The binder covers a surface made mostly of loops on a bacterial PPM-type phosphatase domain-containing protein, where exposed hydrophobic side chains lie alongside aspartates and arginines. Nothing here is measured: all structures and effects on binding are computed.

Target sequence: MGVRWAAVTHPGRRRASNEDAFCARPDLGLFIVADGMGGHVAGEIASGLAVDTIEATVAAGDANPPDSSNCTLAERRLQAGFERASQAISEQTARQPRLRGMATTASAILIGADASAIAHVGDSRVYLWRDQLLQQLTHDHSWVAEQVTMGLLSPAEARQHPWRNVVTRALSASDPPQVELSPLTLQHADRLLISSDGLHGVISDERIAVVLGSAESLERMCQQLIDDANGAGGPDNITTLILEIDVP

Starting minibinder, 65 residues: GLDELLDVLKRNFYFKSEEDFKHFLKHFDDESFEFLEDLFKRNGYTDEQIEEIISEMFYYNKKFN

Modelled complex:
């Protein structure tokens, strides 16, 4: 199974710094986007620490042991990485108390020979483009998304709710992280997008689908999405990471 | 204080900025109250703890409005 990829990150038009981080390790089959929180340097440290720790855990070949949940090896490897990232954030906060409150989202894809997986905490997103259709594979860990699931808000009400930016899960000093794990079945010519909310907070799924369905290179797709988000005001940091799957 | 309320809320919510946190408190209403009460109960808070947290949220809601 072959993977082509591209990534672009940009601070946006309203932020002085970029608190997003990403990892692309095609040799490990690992791809991550993290959106840091906690303000200023703290958010940047949180997202960078999460990406580096998950990468190191996967590179080491570590995995949580099998249990009754039927999680695949790929899921257990990502879960171990996410748990260690939360621990690393807790340890760094203990050493530097002014980093208290730092947290990050993380959305990761691990592509393996036997099985592939997604691990996700927060309101970054993984999308699949397949057969000319775009599907969000992750669930937003946000207050409004939880209200929609419970039938207490419509999707339209959620988009306009004053609390639409409230995140309900993150990698932080709070133990243990509540990681959303999913098996991932890949097909030839699948395109996957991992993005921070600087993209989908201002750009519709319909526009994302148009870009992912274009004949452009992956690099040009990433840049087009960044340009679209900045053209819509660029209120937040914007990160796009696109994969294209080649199944022989 | 406000910092102490944020510390309690961080176990269940993450705010991207202090402005987002103040915005959250400013728009606290009766529907939000019922949801939060149930959420805190599921996370093991006692009724007394929940009353204290909610009371502080109403205090800051009034202060910001």
């Amino acid at each position: 199974m072959g993977v082509r990829w591209a990534a672009v990150t940009h601070p946006g038009r309203r932020r002085a710094s970029n608190e997003d981080a990403f990892c692309a390790r095609p040799d490990l089959g690992l791809f991550i986007v993290a959106d840091g929180m906690g303000g200023h340097v703290a958010g940047e440290i949180a997202s960078g620490l999460a990406v580096d720790t998950i990468e190191a855990t996967v590179a080491a070949g570590d995995a949580n042991p099998p249990d009754s949940s039927n999680c695949t090896l790929a899921e257990r490897r990502l879960q171990a990485g996410f748990e260690r990232a939360s621990q690393a954030i807790s340890e760094q906060t203990a050493r530097q108390p002014r980093l208290r409150g730092m947290a990050t989202t993380a959305s990761a894809i691990l592509i393996g020979a036997d099985a592939s997986a997604i691990a996700h905490v927060g309101d970054s997103r993984v999308y699949l483009w397949r057969d000319q259709l775009l599907q969000q594979l992750t669930h937003d860990h946000s207050w409004v998304a939880e209200q929609v699931t419970m039938g207490l808000l419509s999707p339209a009400e959620a988009r306009q709710h004053p609390w639409r930016n409230v995140v309900t899960r993150a990698l932080s000093a709070s133990d243990p992280p509540q990681v959303e794990l999913s098996p991932l079945t890949l097909q030839h010519a699948d395109r996957l997008l991992i993005s921070s909310d600087g993209l989908h907070g201002v750009i519709s799924d319909e526009r994302i689908a148009v870009v992912l369905g274009s004949a452009e290179s992956l690099e040009r797709m990433c840049q087009q999405l960044i340009d679209d988000a900045n053209g819509a005001g660029g209120p937040d940091n914007i990160t796009t990471l696109i994969l294209e799957i080649d199944v022989p | 204080g406000l910092d102490e309320l944020l510390d309690v809320l961080k176990r269940n919510f993450y705010f991207k900025s202090e402005e987002d946190f103040k915005h959250f408190l400013k728009h606290f209403d009766d529907e939000s109250f019922e949801f939060l009460e149930d959420l805190f109960k599921r996370n093991g808070y006692t009724d007394e703890q929940i009353e204290e947290i909610i009371s502080e949220m109403f205090y800051y809601n009034k202060k910001f409005n």

Each step mutates the binder and is compared with the best design so far.

## Step 1: Position 15

What does Phe15Trp do in the loop after the binder's first helix?

Prediction: Binding is about the same, and phenylalanine stays. Either ring rests against target Val166, so the extra bulk seems to add nothing.

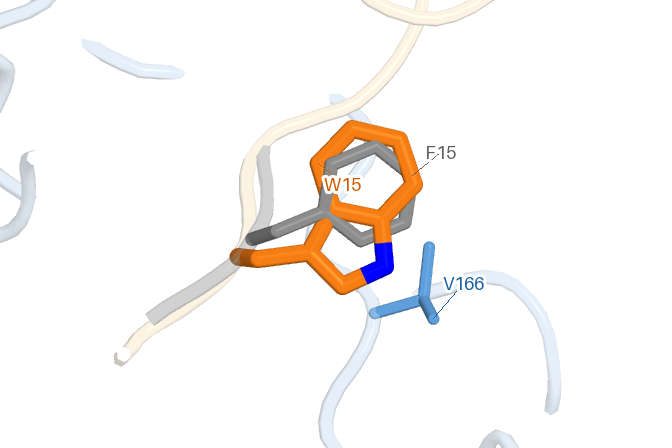
Phe15Trp beside target Val166, with the old side chain gray, the new one orange and the target blue. In every panel, a dashed line is a polar contact in that particular model; the description keeps to bonds found in a majority of the models.

## Step 2: Positions 13, 14 and 20

What if Phe13Met, Tyr14Leu and Asp20Leu come together?

Prediction: The variant is a far poorer predicted binder and is dropped. Binder Phe13 normally meets target Trp143, Val166 and Thr168, while Tyr14 nestles against the target loop around Val167. The variant cannot be placed reliably; losing both rings is a plausible but unproven cause.

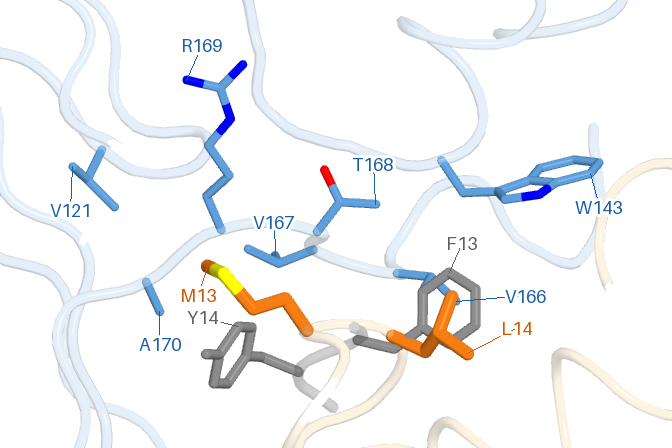
Tyr14Leu and Phe13Met laid onto the earlier pose, near target Trp143 and Val166 to Ala170.

## Step 3: Position 13

How does Phe13Leu fare alone?

Prediction: Expected affinity hardly changes, so Phe13 remains. Leucine loses target Trp143 and Thr168 but holds Val166, suggesting that a sizeable hydrophobic side chain suffices.

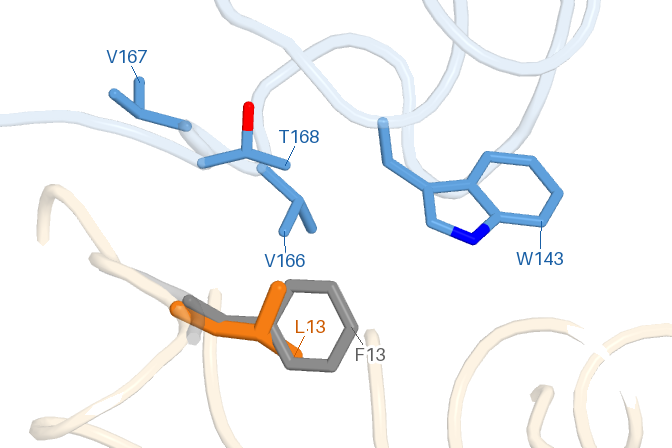
Phe13Leu with target Trp143, Val166, Val167 and Thr168.

## Step 4: Positions 28 and 35

What follows from Phe28Val, in a loop, and Phe35Tyr, in the third helix?

Prediction: The pair is expected to enhance affinity and is carried forward. Valine still touches target Trp163, while tyrosine keeps target Trp143 and loses Met150. These contacts do not explain the gain.

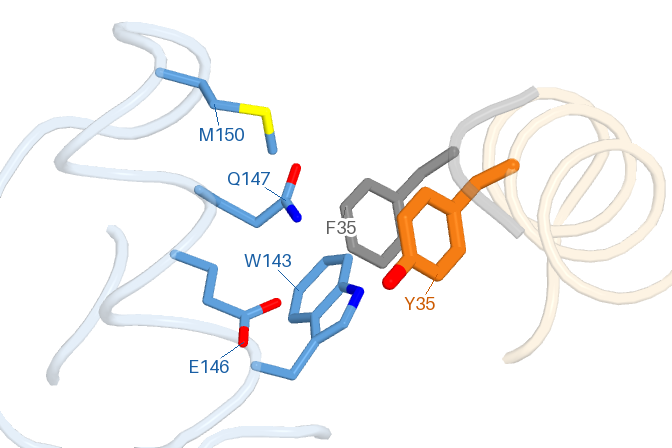
Phe35Tyr with target Trp143, Glu146, Gln147 and Met150.

## Step 5: Position 20

Does Asp20Glu, a longer acid in the second helix, matter?

Prediction: The effect is roughly neutral, and the mutation is not adopted here. Both acids only graze target Asn165.

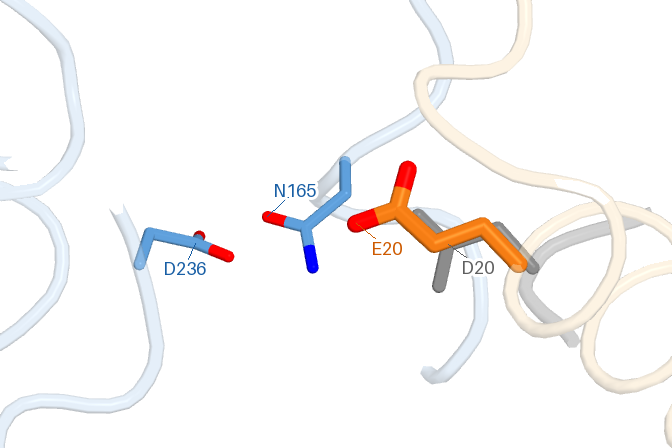
Asp20Glu near target Asn165 and Asp236.

## Step 6: Positions 14, 15 and 35

What about Tyr14Phe, Phe15Gln and Tyr35Ser?

Prediction: This variant is predicted to bind much worse and is set aside. Its placement is uncertain. It lacks the hydroxyl that bonds to target Ser172 and the rings that meet target Val166 and Trp143, and any of these losses could contribute.

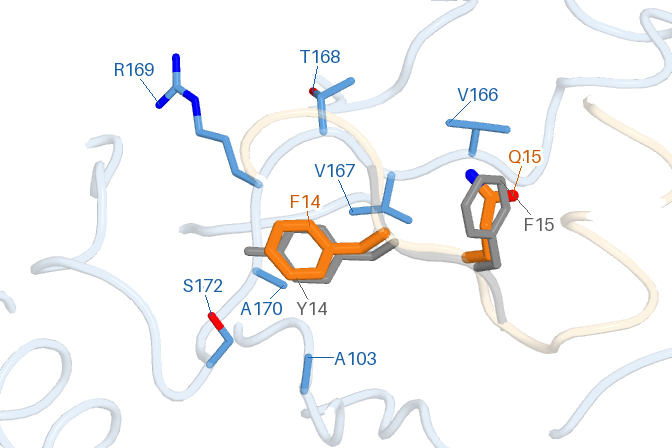
Tyr14Phe and Phe15Gln with target Ala103, Val166 to Ala170 and Ser172.

## Step 7: Position 10

How does the first helix respond to Lys10Asn?

Prediction: The design is a better predicted binder, and Asn10 is kept. Both residues merely brush target Gly101. In the starting design the lysine lies near target Arg100, so relief of charge repulsion is a possible reason.

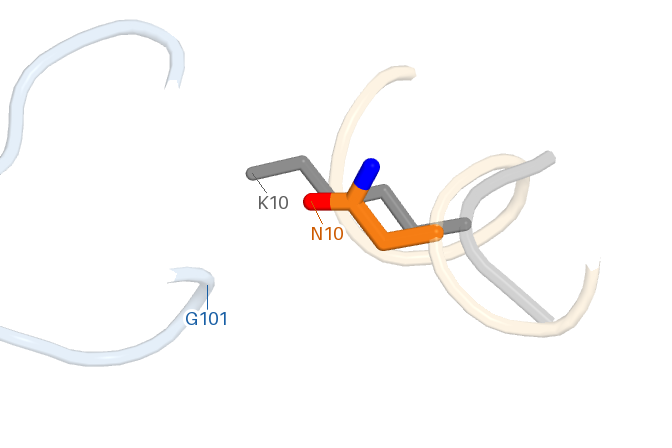
Lys10Asn beside target Gly101.

## Step 8: Position 14

What happens with Tyr14Val?

Prediction: It is expected to reduce affinity, so tyrosine stays. Valine preserves the backbone hydrogen bond with target Val167 and still touches Met37 and Ala170. It no longer reaches target Ala103, Thr168, Arg169 or Ser172, and is probably too short to fill the site.

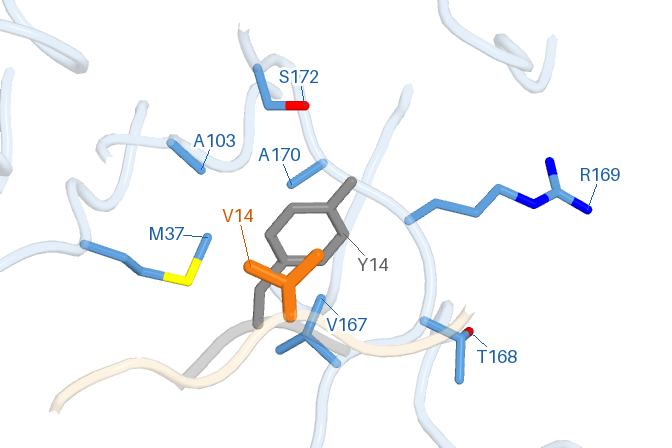
Tyr14Val among target Met37, Ala103, Val167 to Ala170 and Ser172.

## Step 9: Positions 12, 20 and 36

What comes of Asn12Phe, Asp20Glu and Leu36Phe, one in each helix?

Prediction: The predicted effect is positive, and all three are carried forward. Glu20 now forms a salt bridge with target Arg15, and Phe36 lies against target Trp163, which leucine scarcely reached. Position 12 stays peripheral. Elsewhere, binder Lys16 trades target Asp123 for Asp236, and Phe13 leaves target Trp143. No single mutation can take the credit, and Asp20Glu alone is neutral in step 5.

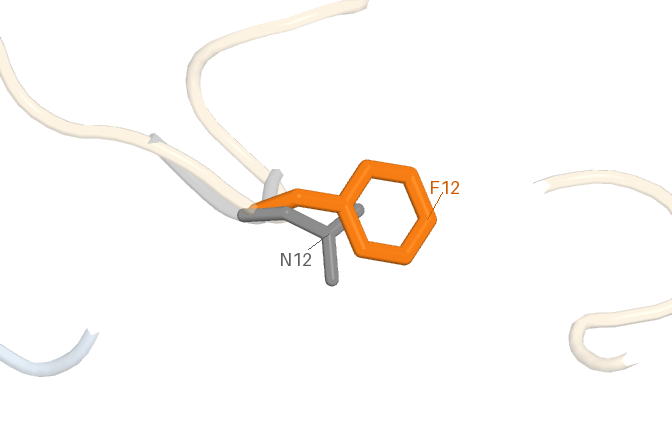
Asn12Phe, with no target residue close enough to draw.

## Step 10: Positions 16, 23 and 24

How do Lys16Asn, His23Arg and Phe24Ser act together?

Prediction: They are expected to reduce affinity sharply and are discarded. Asparagine loses the lysine's salt bridges to target Asp35, Asp197 and Asp236. Arginine gives up the histidine's packing and hydrogen bond with target Pro162. Ser24 retains both kinds of contact with target Trp163, which makes the other two mutations likelier causes.

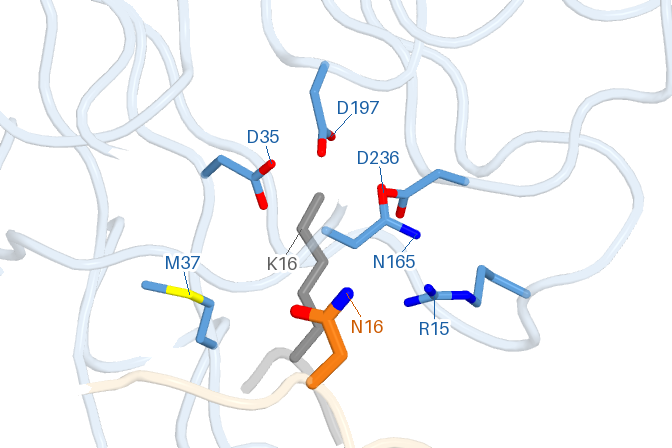
Lys16Asn with target Arg15, Asp35, Met37, Asp197 and Asp236.

## Step 11: Position 7

What does Asp7Gln change in the first helix?

Prediction: Modelled binding is essentially unchanged, and Asp7 stays. The salt bridge to target Arg100 disappears, so it apparently contributes little.

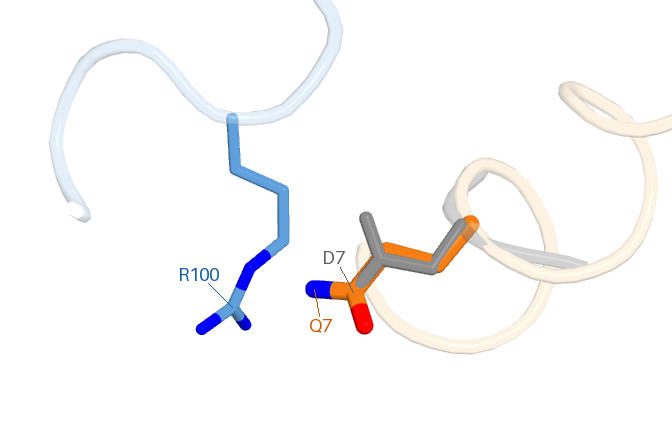
Asp7Gln beside target Arg100.

## Step 12: Positions 14 and 15

What if Tyr14Phe is paired with Phe15Leu?

Prediction: The result is a much poorer predicted binder, and neither is kept. Phe14 preserves the tyrosine's packing but cannot hydrogen-bond to target Ser172. Leu15 still meets target Val166, adding Asn165 and a backbone bond to Gly38. The missing hydroxyl or the missing ring at 15 may matter, though the contacts hardly explain so large a drop.

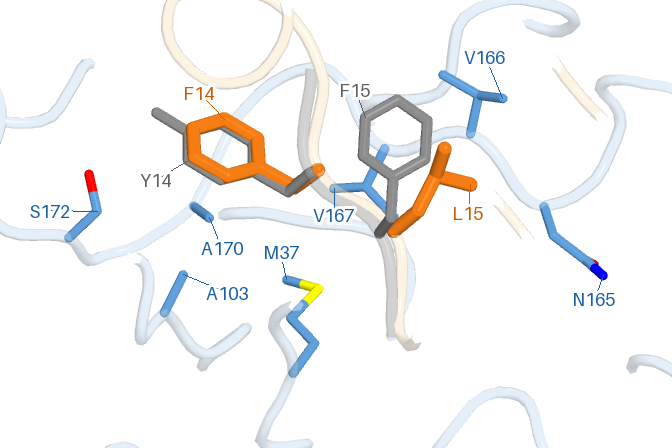
Tyr14Phe and Phe15Leu with target Met37, Asn165, Val166, Val167 and Ser172.

## Step 13: Positions 15, 23 and 35

Where do Phe15Met, His23Val and Tyr35Val lead?

Prediction: The predicted effect is strongly negative, so the best design so far stands. Met15 and Val35 lose steady contact with target Val166 and Trp143 respectively, and Val23 loses the hydrogen bond to target Pro162. The cost may be spread across these sites.

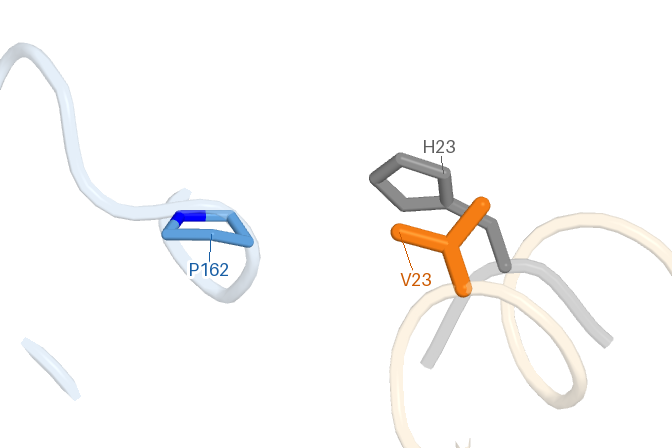
His23Val beside target Pro162.

## Step 14: Positions 7, 10 and 36

What do the larger side chains of Asp7Trp, Asn10Tyr and Phe36Trp bring?

Prediction: The variant is predicted to bind worse and is not retained. Tyr10 gains hydrogen bonds to the target backbone at Met102 and Ala173, and Trp36 stays on target Trp163. However, Trp7 touches target Arg100 without a salt bridge, and binder Phe13, Ser32 and Tyr35 lose target Thr168, Trp163 and Trp143 respectively. The added bulk may disturb the existing fit.

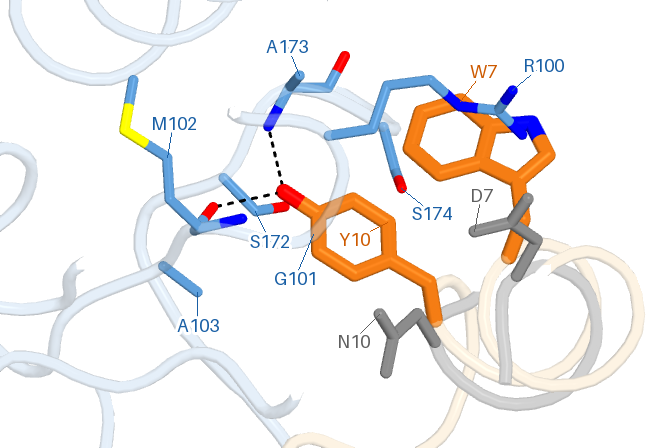
Asn10Tyr and Asp7Trp with target Arg100 to Ala103 and Ser172 to Ser174.

## Step 15: Position 20

How does Glu20Ile compare?

Prediction: It makes a poorer predicted binder, so glutamate remains. Isoleucine leans on target Asn165 but cannot pair with Arg15, and binder Lys16 shifts from target Asp236 back to Asp123. The acid therefore seems useful in this design.

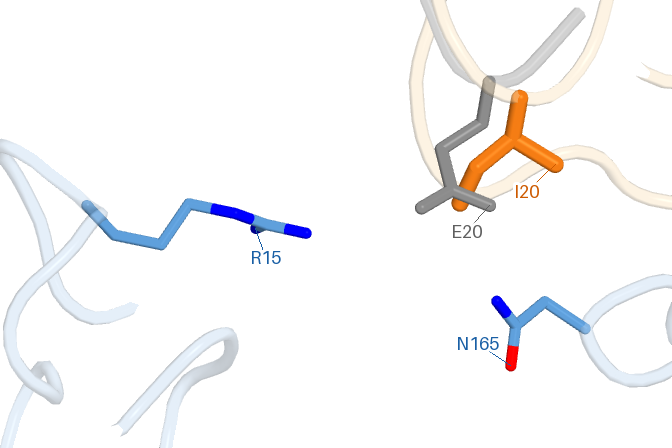
Glu20Ile with target Arg15 and Asn165.

## Step 16: Position 13

What is the effect of Phe13Thr?

Prediction: It is expected to reduce affinity greatly, and Phe13 stays. Threonine keeps target Val166 and loses Thr168. The tolerated leucine does the same in an earlier design, so the difference may lie in threonine's smaller, more polar side chain.

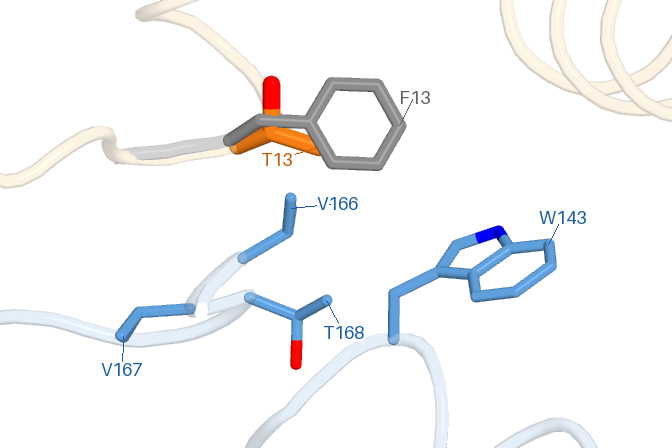
Phe13Thr with target Trp143, Val166, Val167 and Thr168.

## Step 17: Positions 15, 16 and 20

What results from Phe15Ile, Lys16Asn and Glu20Gln?

Prediction: The combination is predicted to bind far worse and is dropped. No dependable bound arrangement emerges. The ring on target Val166 goes along with the charges facing the target's aspartates and Arg15, so their effects cannot be separated.

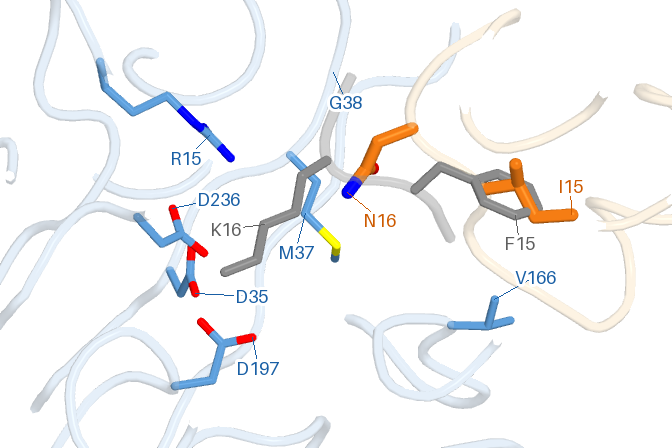
Lys16Asn and Phe15Ile with target Arg15, Asp35, Val166, Asp197 and Asp236.

## Step 18: Position 15

What does Phe15Ala do by itself?

Prediction: The predicted effect is large and negative, so Phe15 is retained. The variant cannot be positioned with confidence. A methyl group probably cannot replace the ring against target Val166, and the ring may also support the binder's loop.

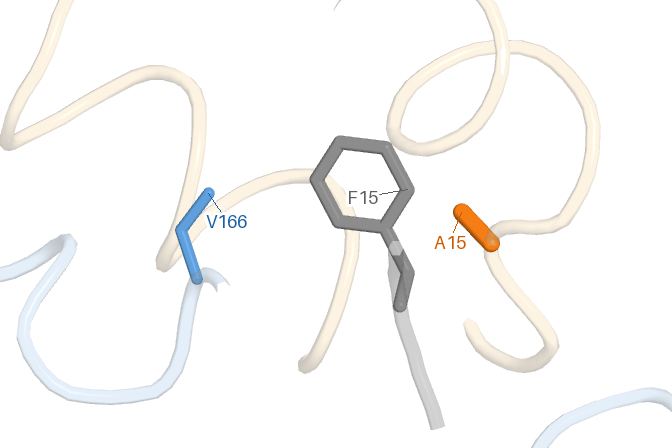
Phe15Ala laid onto the earlier pose, beside target Val166.

## The resulting design

The best design overall carries Lys10Asn, Asn12Phe, Asp20Glu, Phe28Val, Phe35Tyr and Leu36Phe. It is predicted to bind far better than the start, with a confidently modelled interface.

Final sequence: GLDELLDVLNRFFYFKSEEEFKHFLKHVDDESFEYFEDLFKRNGYTDEQIEEIISEMFYYNKKFN

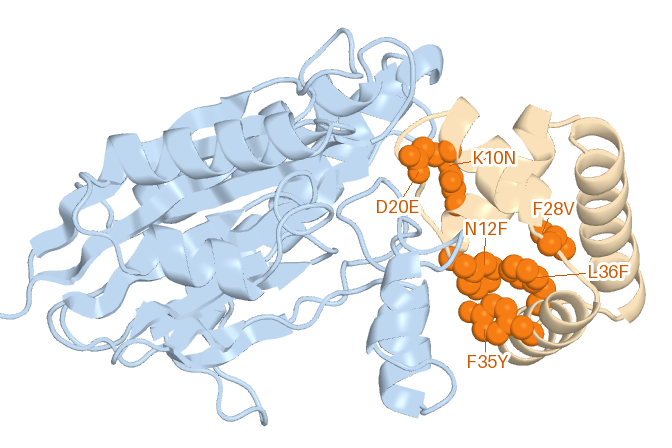
The whole final complex, with the target pale blue, the binder pale orange and side chains that differ from the start as orange spheres.

## What this target wants

The predictions favor an interface built on binder loop positions 13 to 16. Position 13 suits a sizeable hydrophobic residue, phenylalanine or leucine. Position 14 suits tyrosine, which fills its site and reaches target Ser172, and 15 suits an aromatic ring against target Val166. Lysine at 16 complements the target's aspartates, although it is only ever replaced alongside other mutations.

Around that loop, the favored design has neutral asparagine at 10, glutamate at 20 facing target Arg15, histidine at 23 on target Pro162, and aromatic residues at 35 and 36 on target Trp143 and Trp163. Support for the last three comes only from combined mutations.

The predictions argue against small or polar replacements at 13 to 15, lysine at 10, and removing the charges at 16 or 20. Added bulk at 7, 10 and 36 together is also disfavored, even though it creates new contacts.